The starting design was a nanobody that sat against a largely helical surface of a ParB/Sulfiredoxin domain-containing protein from Chryseobacterium, mainly through CDR2 and CDR3. All structures were computed, and every binding outcome is a prediction from a modelled interface, not a measurement.

Target sequence: MKKTSSIFKKNPEKHDYPAAKDYLELIYDEQKTAGIIKKLTEATTIYKKCKDVFRASELPLLPRENKYVQEDLQKIKKEIKISPILLVRGNNKLIIADGYHRMCASYHLNEDLELPCRLV

Starting nanobody: QVQLVESGGGLVQAGGSLRLSCAASGANANLKVMTWFRQAPGKEREFVAAVGRNPSRKTYLPSVKGRFTISRDNAKNTVYLQMSSLKPEDTAVYYCGGAKVLAGLHEGNFEYWGQGTQVTVSS

Predicted complex (target, then binder):
């Protein structure tokens, strides 16, 4: 069974933050979103189990056959590391600002897999 | 079942404007997020813009920001894309998309799609 360090990069990539920003702008105004992104860039990486993040986010598990889940599964199979998950505390649930398909791929490998995350 | 129907496409000269519309109908047509994607010949579908249930919550592909405006009328279950300062590079089939769950802006996060409307920008 593959370990977290063989699957994930240690830190998010620069392009992960614009993707998270675009998504968060559907939830918060521009000023609050900018503040959240800044905090995510400054946060330390922590580790959370796949199943716990899914439970807290209340998002469905996408099937293996989903095109983007498959792309992430193929990266993992080829030992191409994927980015950590970006998380934001919402009012009633955890918001996955970036990495939903990567989480789904990880869950299909092992629901107890520790995901590197930044949480603000 | 939600059905999305686009309209407003056509042929326009560079520098011109078009307004696309997308009406949502059917049960649960009040979607959490509505979006526009586009697909040029030989290319993959590309995100253009999205708007949440709160119409002031919008986001755009950087290359169209300032030229395109997405808007949403929740009472009519309709999303619009006002396109200005059009360039030949904007030529594509434009697709309206929607989702009941806000989980990201990747193509695979949207459950419902329209048939597409052609936009052609001549030089």
């Amino acid at each position: 069974m593959k370990k977290t360090s063989s699957i994930f990069k240690k830190n998010p990539e620069k392009h992960d933050y614009p993707a998270a920003k675009d998504y968060l702008e559907l939830i918060y105004d521009e000023q609050k979103t900018a503040g959240i992104i800044k905090k995510l860039t400054e946060a330390t990486t922590i580790y959370k189990k796949c199943k716990d993040v899914f439970r807290a986010s209340e998002l469905p598990l996408l099937p293996r056959e989903n095109k983007y889940v498959q792309e992430d599964l193929q990266k993992i199979k080829k030992e191409i590391k994927i980015s950590p998950i970006l998380l934001v505390r919402g009012n009633n649930k955890l918001i996955i600002a970036d990495g939903y398909h990567r989480m789904c791929a990880s869950y299909h490998l092992n629901e107890d897999l520790e995901l590197p995350c930044r949480l603000v | 079942q939600v059905q999305l129907v686009e309209s407003g496409g056509g042929l326009v000269q560079a520098g011109g404007s078009l307004r696309l519309s997308c009406a949502a109908s059917g049960a649960n047509a009040n979607l959490k997020v509505m979006t526009w994607f586009r697909q040029a010949p030989g290319k993959e579908r590309e995100f253009v813009a999205a708007v949440g249930r709160n119409p002031s919550r919008k986001t755009y592909l950087p290359s169209v920001k300032g030229r395109f405006t997405i808007s949403r009328d929740n009472a009519k279950n309709t999303v619009y894309l006002q396109m200005s300062s059009l360039k030949p590079e904007d030529t594509a089939v434009y697709y309206c998309g929607g989702a009941k769950v806000l989980a990201g802006l990747h193509e695979g996060n949207f459950e419902y799609w329209g048939q597409g409307t052609q936009v052609t920008v001549s030089s």

Residues are numbered sequentially along each chain, not by an antibody scheme. In CDR2, Ala50, Arg57 and Thr59 lay along the target between Asp22 and Asp29. From CDR3, Leu102 and Leu105 met the same stretch around target Tyr23 and Leu26, while Ala103 rested on target Leu59 and Tyr100. Further along the loop, His106, Glu107 and Asn109 reached a patch formed by target Tyr68 and His101. This design was the first baseline.

## Round 1: Val101Leu + Leu105Asp

Binder Val101 only grazed target Leu59, whereas Leu105 lay against target Asp22, Tyr23 and Leu26. With Val101Leu + Leu105Asp, the design ranked worse. It could not be placed reliably on the target, so its contacts were unknown. A carboxylate beside target Asp22, in partly hydrophobic surroundings, was a plausible cost, although the mutations were not separated.

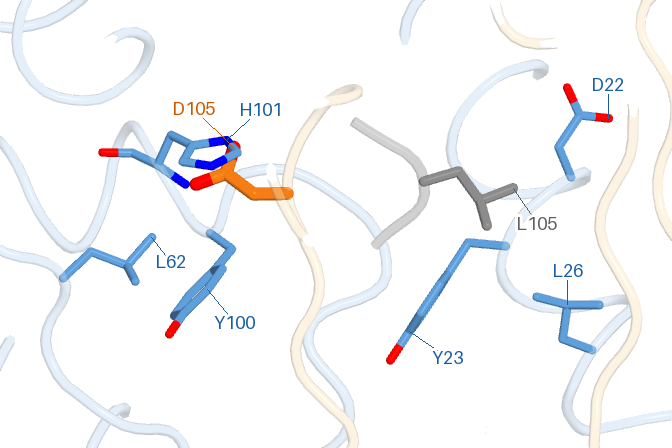
Leu105Asp laid onto the baseline pose, with the old side chain gray, the new one orange and target residues, including Asp22, Tyr23 and Leu26, blue. The close-ups each come from a single predicted structure, whose polar contacts are dashed; only those that persist from model to model count as bonds in the text.

## Round 2: Val101Glu + His106Tyr

This pair charged the peripheral Val101 and enlarged binder His106, which leaned on target His101. Predicted affinity fell. The model settled on no dependable pose, leaving no contacts to explain the loss or to assign it to either mutation.

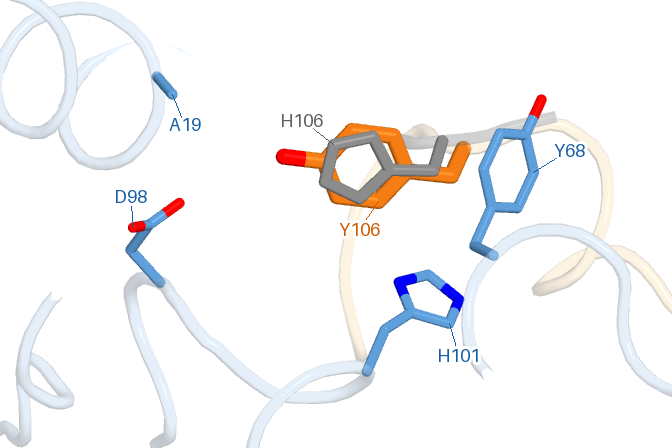
His106Tyr with target Ala19, Tyr68, Asp98 and His101.

## Round 3: Gly52Arg + Leu102Lys

Binder Gly52 scarcely reached target Leu26. Leu102 nestled among target Tyr23, Leu26 and Ile27, its backbone hydrogen-bonded to that tyrosine. The predicted effect of Gly52Arg + Leu102Lys was strongly negative, and no convincing complex emerged. Long, charged side chains were probably ill suited to this hydrophobic patch, where they would have to shed water.

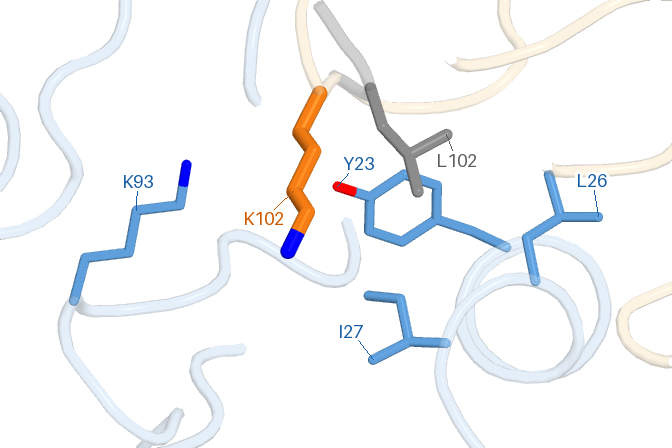
Leu102Lys laid onto the baseline pose, with target Tyr23, Leu26, Ile27 and Lys93.

## Round 4: Lys58Tyr + Thr59Lys + Gly108Leu

Of the three binder residues replaced, Thr59 was the most engaged: it hydrogen-bonded to target Glu25 and the Asp22 backbone, and contacted Leu26. Lys58 brushed target Glu25 and Leu26, and Gly108 lay at the edge of target Asn66 and Tyr68. The variant ranked far worse, and its position on the target was uncertain. Losing the threonine's short-range hydrogen bonds may have mattered, but the other mutations could have contributed.

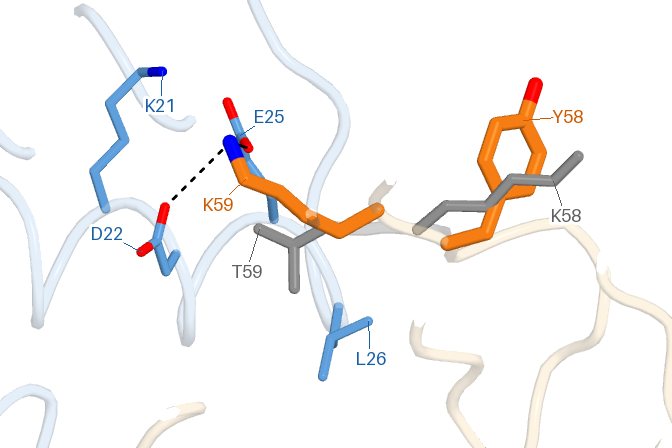
Thr59Lys and Lys58Tyr with target Lys21, Asp22, Glu25 and Leu26.

## Round 5: Leu102Phe + Gly104Asn

Leu102Phe put a ring where leucine met target Tyr23, Leu26 and Ile27, and Gly104Asn added a side chain where glycine hardly touched target Tyr23. Predicted affinity was essentially unchanged, and the baseline stood. Phe102 kept the leucine's contacts, and Asn104 hydrogen-bonded to target His101. However, binder Asn109 lost its bond to that histidine and Ala50 left target Leu26, while binder Lys32 moved away from the like charge of target Lys93. Gains and losses may have cancelled.

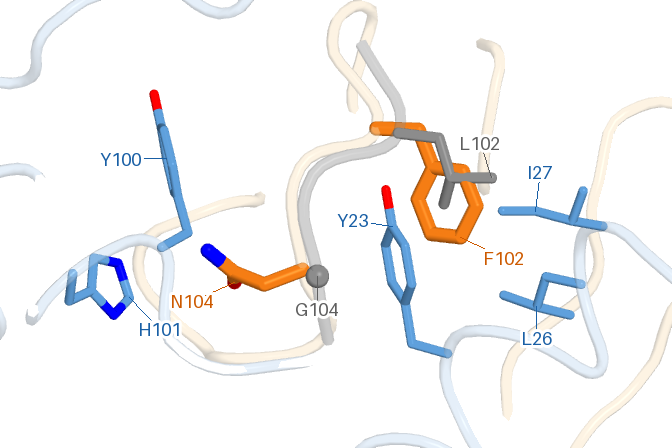
Leu102Phe and Gly104Asn with target Tyr23, Leu26, Ile27, Tyr100 and His101.

## Round 6: Leu102Tyr + Ala103Pro + Leu105Ser

These mutations replaced both CDR3 leucines covering target Tyr23 and Leu26, along with the alanine facing target Leu59 and Tyr100. The predicted effect was negative. Tyr102 retained contact with target Tyr23 alone and lost the backbone hydrogen bond, while Pro103 and Ser105 made only glancing contacts. Binder Val33 gained a contact with target Leu26, apparently too little to offset the looser fit of CDR3.

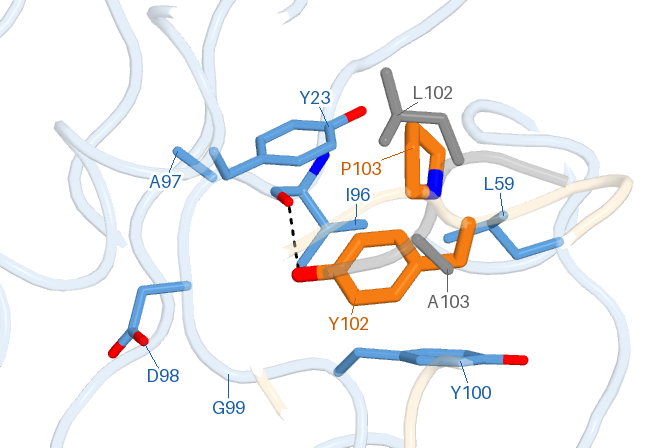
Leu102Tyr and Ala103Pro with target residues including Tyr23, Leu59 and Tyr100.

## Round 7: Val33Thr + Ala103Thr + Leu105Tyr

Binder Val33 lay at the margin of target Leu26, Ala103 against target Leu59 and Tyr100, and Leu105 against target Asp22, Tyr23 and Leu26. When all three became hydroxyl-bearing residues, predicted affinity fell sharply. Without a trustworthy pose, added polarity at nonpolar contacts and crowding by the tyrosine remained conjectures.

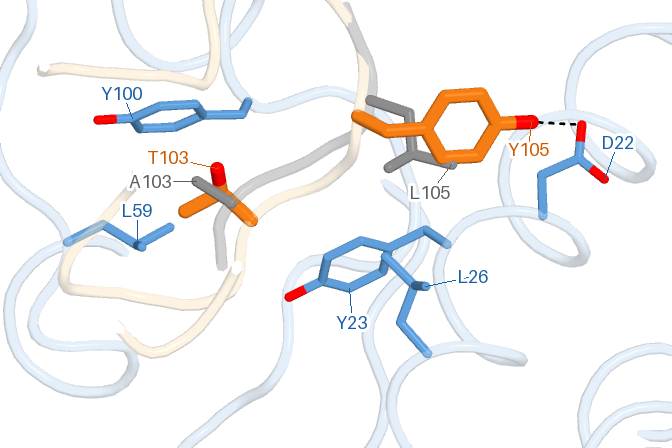
Ala103Thr and Leu105Tyr with target Asp22, Tyr23, Leu26, Leu59 and Tyr100.

## Round 8: Thr59Tyr + Leu102Met

Thr59Tyr removed the threonine bonded to target Asp22 and Glu25, and Leu102Met put a more flexible chain at the contact with target Tyr23, Leu26 and Ile27. The design ranked far worse and had no well-defined binding mode. Since methionine preserves hydrophobic character, suspicion fell on the loss of Thr59, as in round 4, though neither round isolated it.

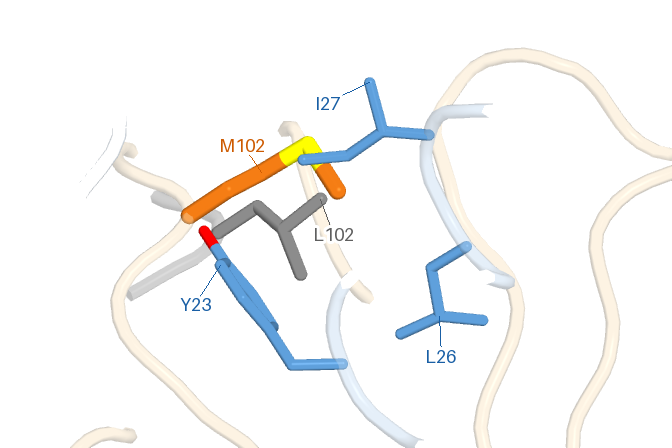
Leu102Met with target Tyr23, Leu26 and Ile27.

## Round 9: Ala103Ile + His106Tyr + Gly108Asp

Binder Ala103 offered only a methyl group to target Leu59 and Tyr100, His106 contacted target His101, and Gly108 skimmed target Asn66 and Tyr68. With all three enlarged, predicted affinity rose sharply, and the variant became the baseline.

Ile103 kept the alanine's partners and added target Pro60, while Tyr106 spanned target Tyr68 and His101. Asp108 lay against the same two rings and hydrogen-bonded to target Asn66 and His101. Framework Glu44 gained a salt bridge to target Lys67, and binder Lys32 drew away from target Lys93, although binder Glu107 lost its hold on target Tyr68. Fuller packing and new polar bonds probably acted together, and no single mutation could be credited.

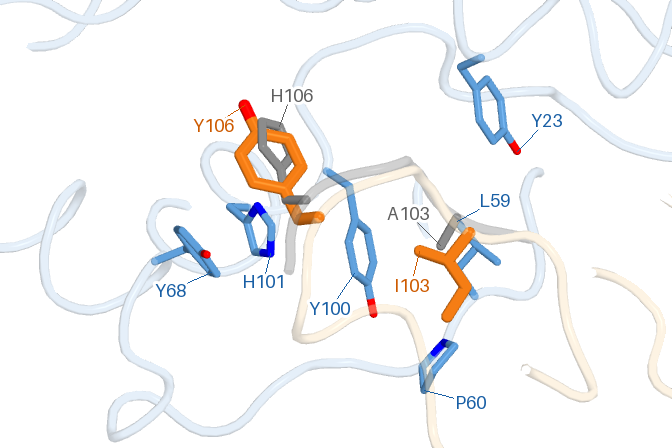
Ala103Ile and His106Tyr with target residues including Leu59, Pro60, Tyr68, Tyr100 and His101.

## Round 10: Leu105Ile + Tyr106Val

In the new baseline, Leu105 rested on target Asp22 and Tyr23, and Tyr106 on target Tyr68 and His101. Making both β-branched had a strongly negative predicted effect. Ile105 no longer engaged target Tyr23, and although Val106 kept both partners, neighbouring Asp108 lost its hydrogen bond and packing with target His101. Side-chain shape thus seemed to matter beyond hydrophobicity alone.

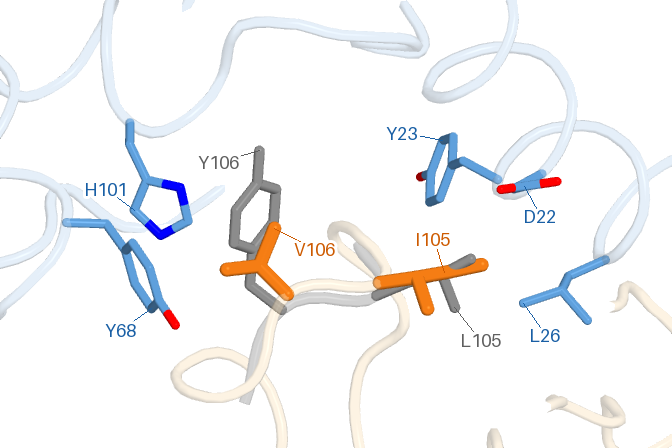
Leu105Ile and Tyr106Val with target Asp22, Tyr23, Leu26, Tyr68 and His101.

## Round 11: Asn30Asp + Glu107Asp

Asn30 in CDR1 had no persistent target contact, and binder Glu107 by now only grazed target Tyr68. The double mutant ranked better and was carried forward. Asp107 formed a salt bridge with target Lys67 and lay against target Tyr68, hydrogen-bonding to it. The shorter side chain likely positioned the same charge more effectively, though an indirect contribution from Asp30 could not be excluded.

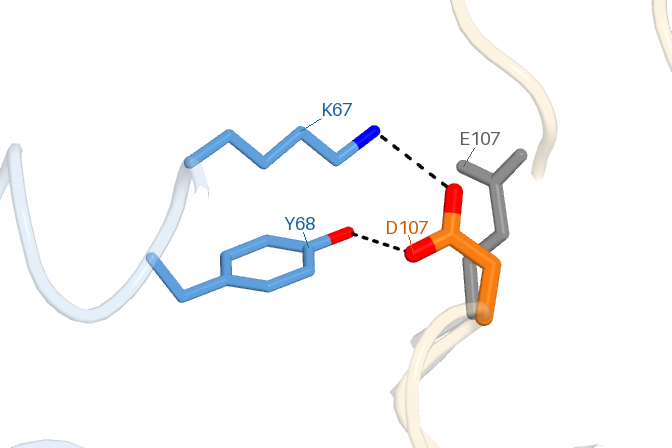
Glu107Asp with target Lys67 and Tyr68.

## Round 12: Gly52Ala + Lys100Gln

Both binder positions were peripheral, with Gly52 just reaching target Leu26 and Lys100 making no steady contact. The predicted effect of Gly52Ala + Lys100Gln was positive, and both entered the baseline. The contacts did not explain this: neither residue gained a partner, and binder Lys32 again approached target Lys93. A stiffer CDR2 or reduced positive charge might have helped.

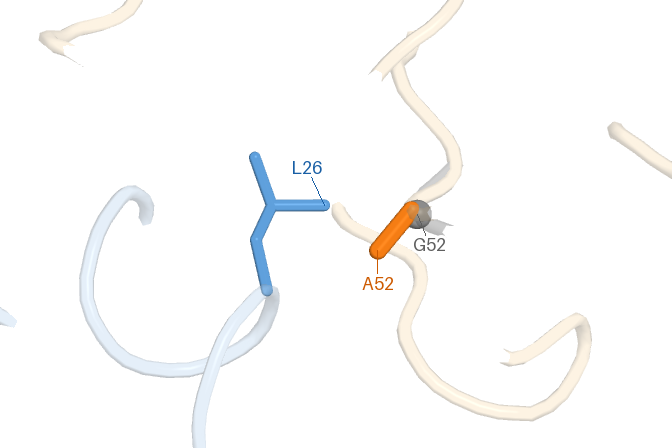
Gly52Ala with target Leu26.

## Round 13: Ile103Tyr + Asp108Asn

Binder Ile103 sat against target Leu59, Pro60 and Tyr100, and Asp108 was hydrogen-bonded to target Asn66 and His101. Enlarging the first and neutralizing the second lowered predicted affinity. Tyr103 exchanged target Pro60 for Leu62, while Asn108 kept both hydrogen bonds but no longer pressed against target His101. The ring may have fitted less well, or the charge may have strengthened those bonds.

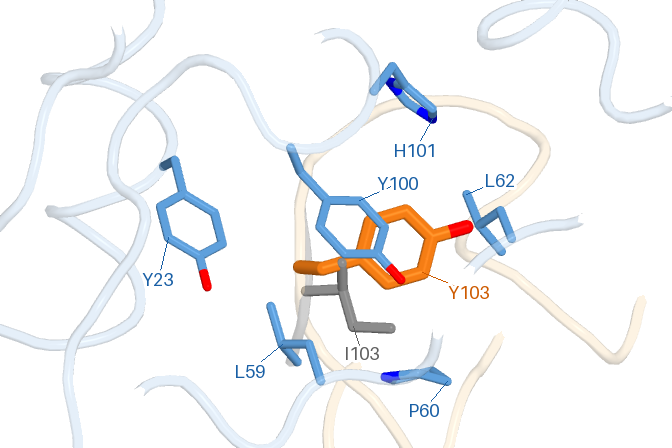
Ile103Tyr with target residues including Leu59, Pro60, Leu62 and Tyr100.

## Round 14: Arg57Asn + Asp107Leu

Binder Arg57 stretched along target Leu26 to Asp29 and bonded to the Tyr28 backbone, while Asp107 was hydrogen-bonded to target Tyr68. Arg57Asn + Asp107Leu ranked far worse. Asn57 bonded to the backbone of target Glu25 and Tyr28 but covered only Leu26 and Ile27. Leu107, lacking a polar group, nearly lost target Tyr68. Both ends of the interface probably suffered, despite renewed contact between binder Leu105 and target Leu26.

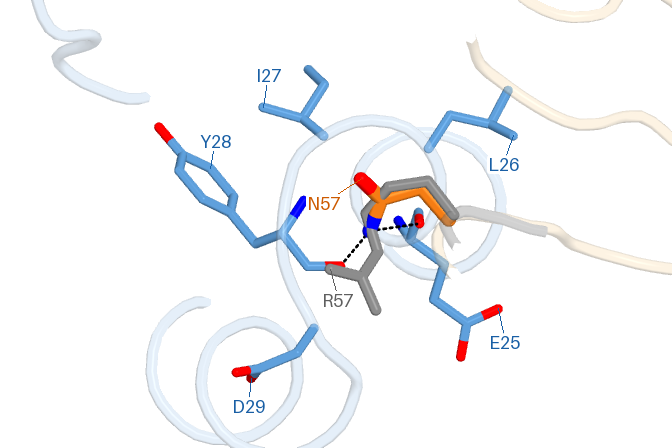
Arg57Asn with target Glu25, Leu26, Ile27, Tyr28 and Asp29.

## Round 15: Tyr106His + Asp107Glu

These mutations restored two starting residues, replacing the tyrosine against target Tyr68 and His101 and the aspartate bonded to target Tyr68. Predicted affinity fell. His106 still met both rings, but Glu107 made only faint contact with target Tyr68. As in round 11, this suggested a preference for the shorter acid, although the smaller ring at 106 may also have cost something.

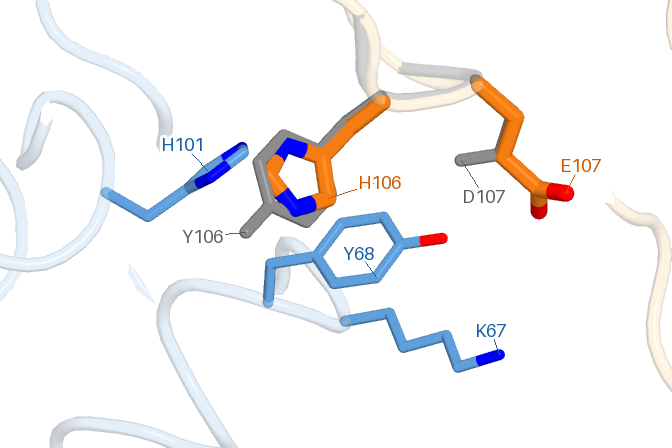
Tyr106His and Asp107Glu with target Lys67, Tyr68 and His101.

## Round 16: Val101Glu + Leu102Val

Binder Val101 still only brushed target Leu59, while Leu102 contacted target Tyr23, Leu26 and Ile27. With Val101Glu + Leu102Val, predicted affinity rose, and the variant became the baseline. Val102 kept its backbone bond to target Tyr23, though its packing narrowed to target Leu26. Binder Ile103 gave up target Pro60 but gained its own backbone bond to Tyr23. Glu101 just reached target Lys93, which binder Lys32 no longer approached.

The smaller valine may have let the loop settle, and the acid may have improved the local charge balance. Val101Glu had also been part of the worse-ranked pair in round 2, so any benefit from it presumably depended on the surrounding sequence.

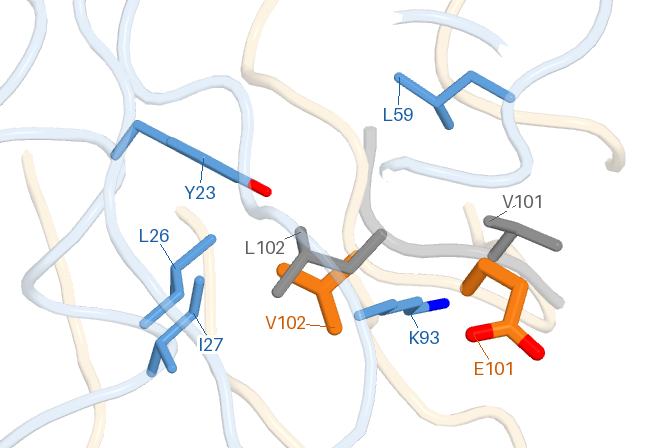
Leu102Val and Val101Glu with target Tyr23, Leu26, Ile27, Leu59 and Lys93.

## The resulting design and the target's preferences

The round 16 design was the best overall, ranking far better than the start, and its interface was predicted with confidence. It carried Asn30Asp + Gly52Ala + Lys100Gln + Val101Glu + Leu102Val + Ala103Ile + His106Tyr + Glu107Asp + Gly108Asp.

Final nanobody: QVQLVESGGGLVQAGGSLRLSCAASGANADLKVMTWFRQAPGKEREFVAAVARNPSRKTYLPSVKGRFTISRDNAKNTVYLQMSSLKPEDTAVYYCGGAQEVIGLYDDNFEYWGQGTQVTVSS

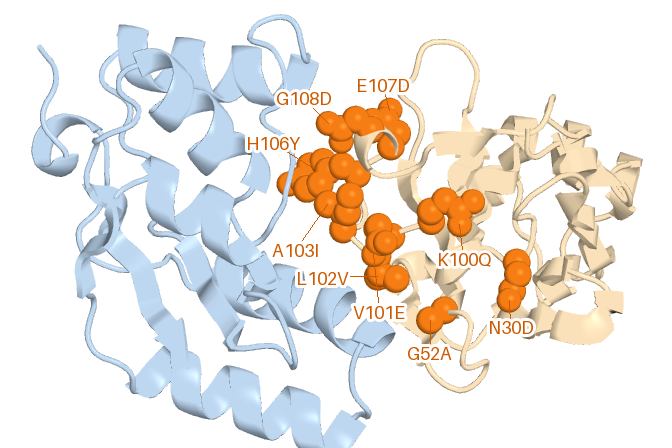
The final complex, with the target pale blue, the binder pale orange and side chains that differ from the start as orange spheres.

Along target Asp22 to Asp29, the predictions favored keeping the binder's long Arg57 and small, hydrogen-bonding Thr59, with nonpolar cover from Ala50, Leu105 and position 102. Valine suited 102 and phenylalanine appeared tolerated, both preserving the backbone bond to target Tyr23. Against target Leu59 and Tyr100, the better designs had an aliphatic isoleucine at 103. At the more polar patch of target Asn66, Lys67, Tyr68 and His101, they had an aromatic residue at 106 and short acids at 107 and 108, supported by framework Glu44.

Because mutations were always combined, the cautions are inferences. The predictions disfavored designs that put long positive side chains at binder positions 52 and 102, replaced Thr59 with something bulky, shortened Arg57, changed the shape or polarity of Leu105, or gave up the aspartates at 107 and 108.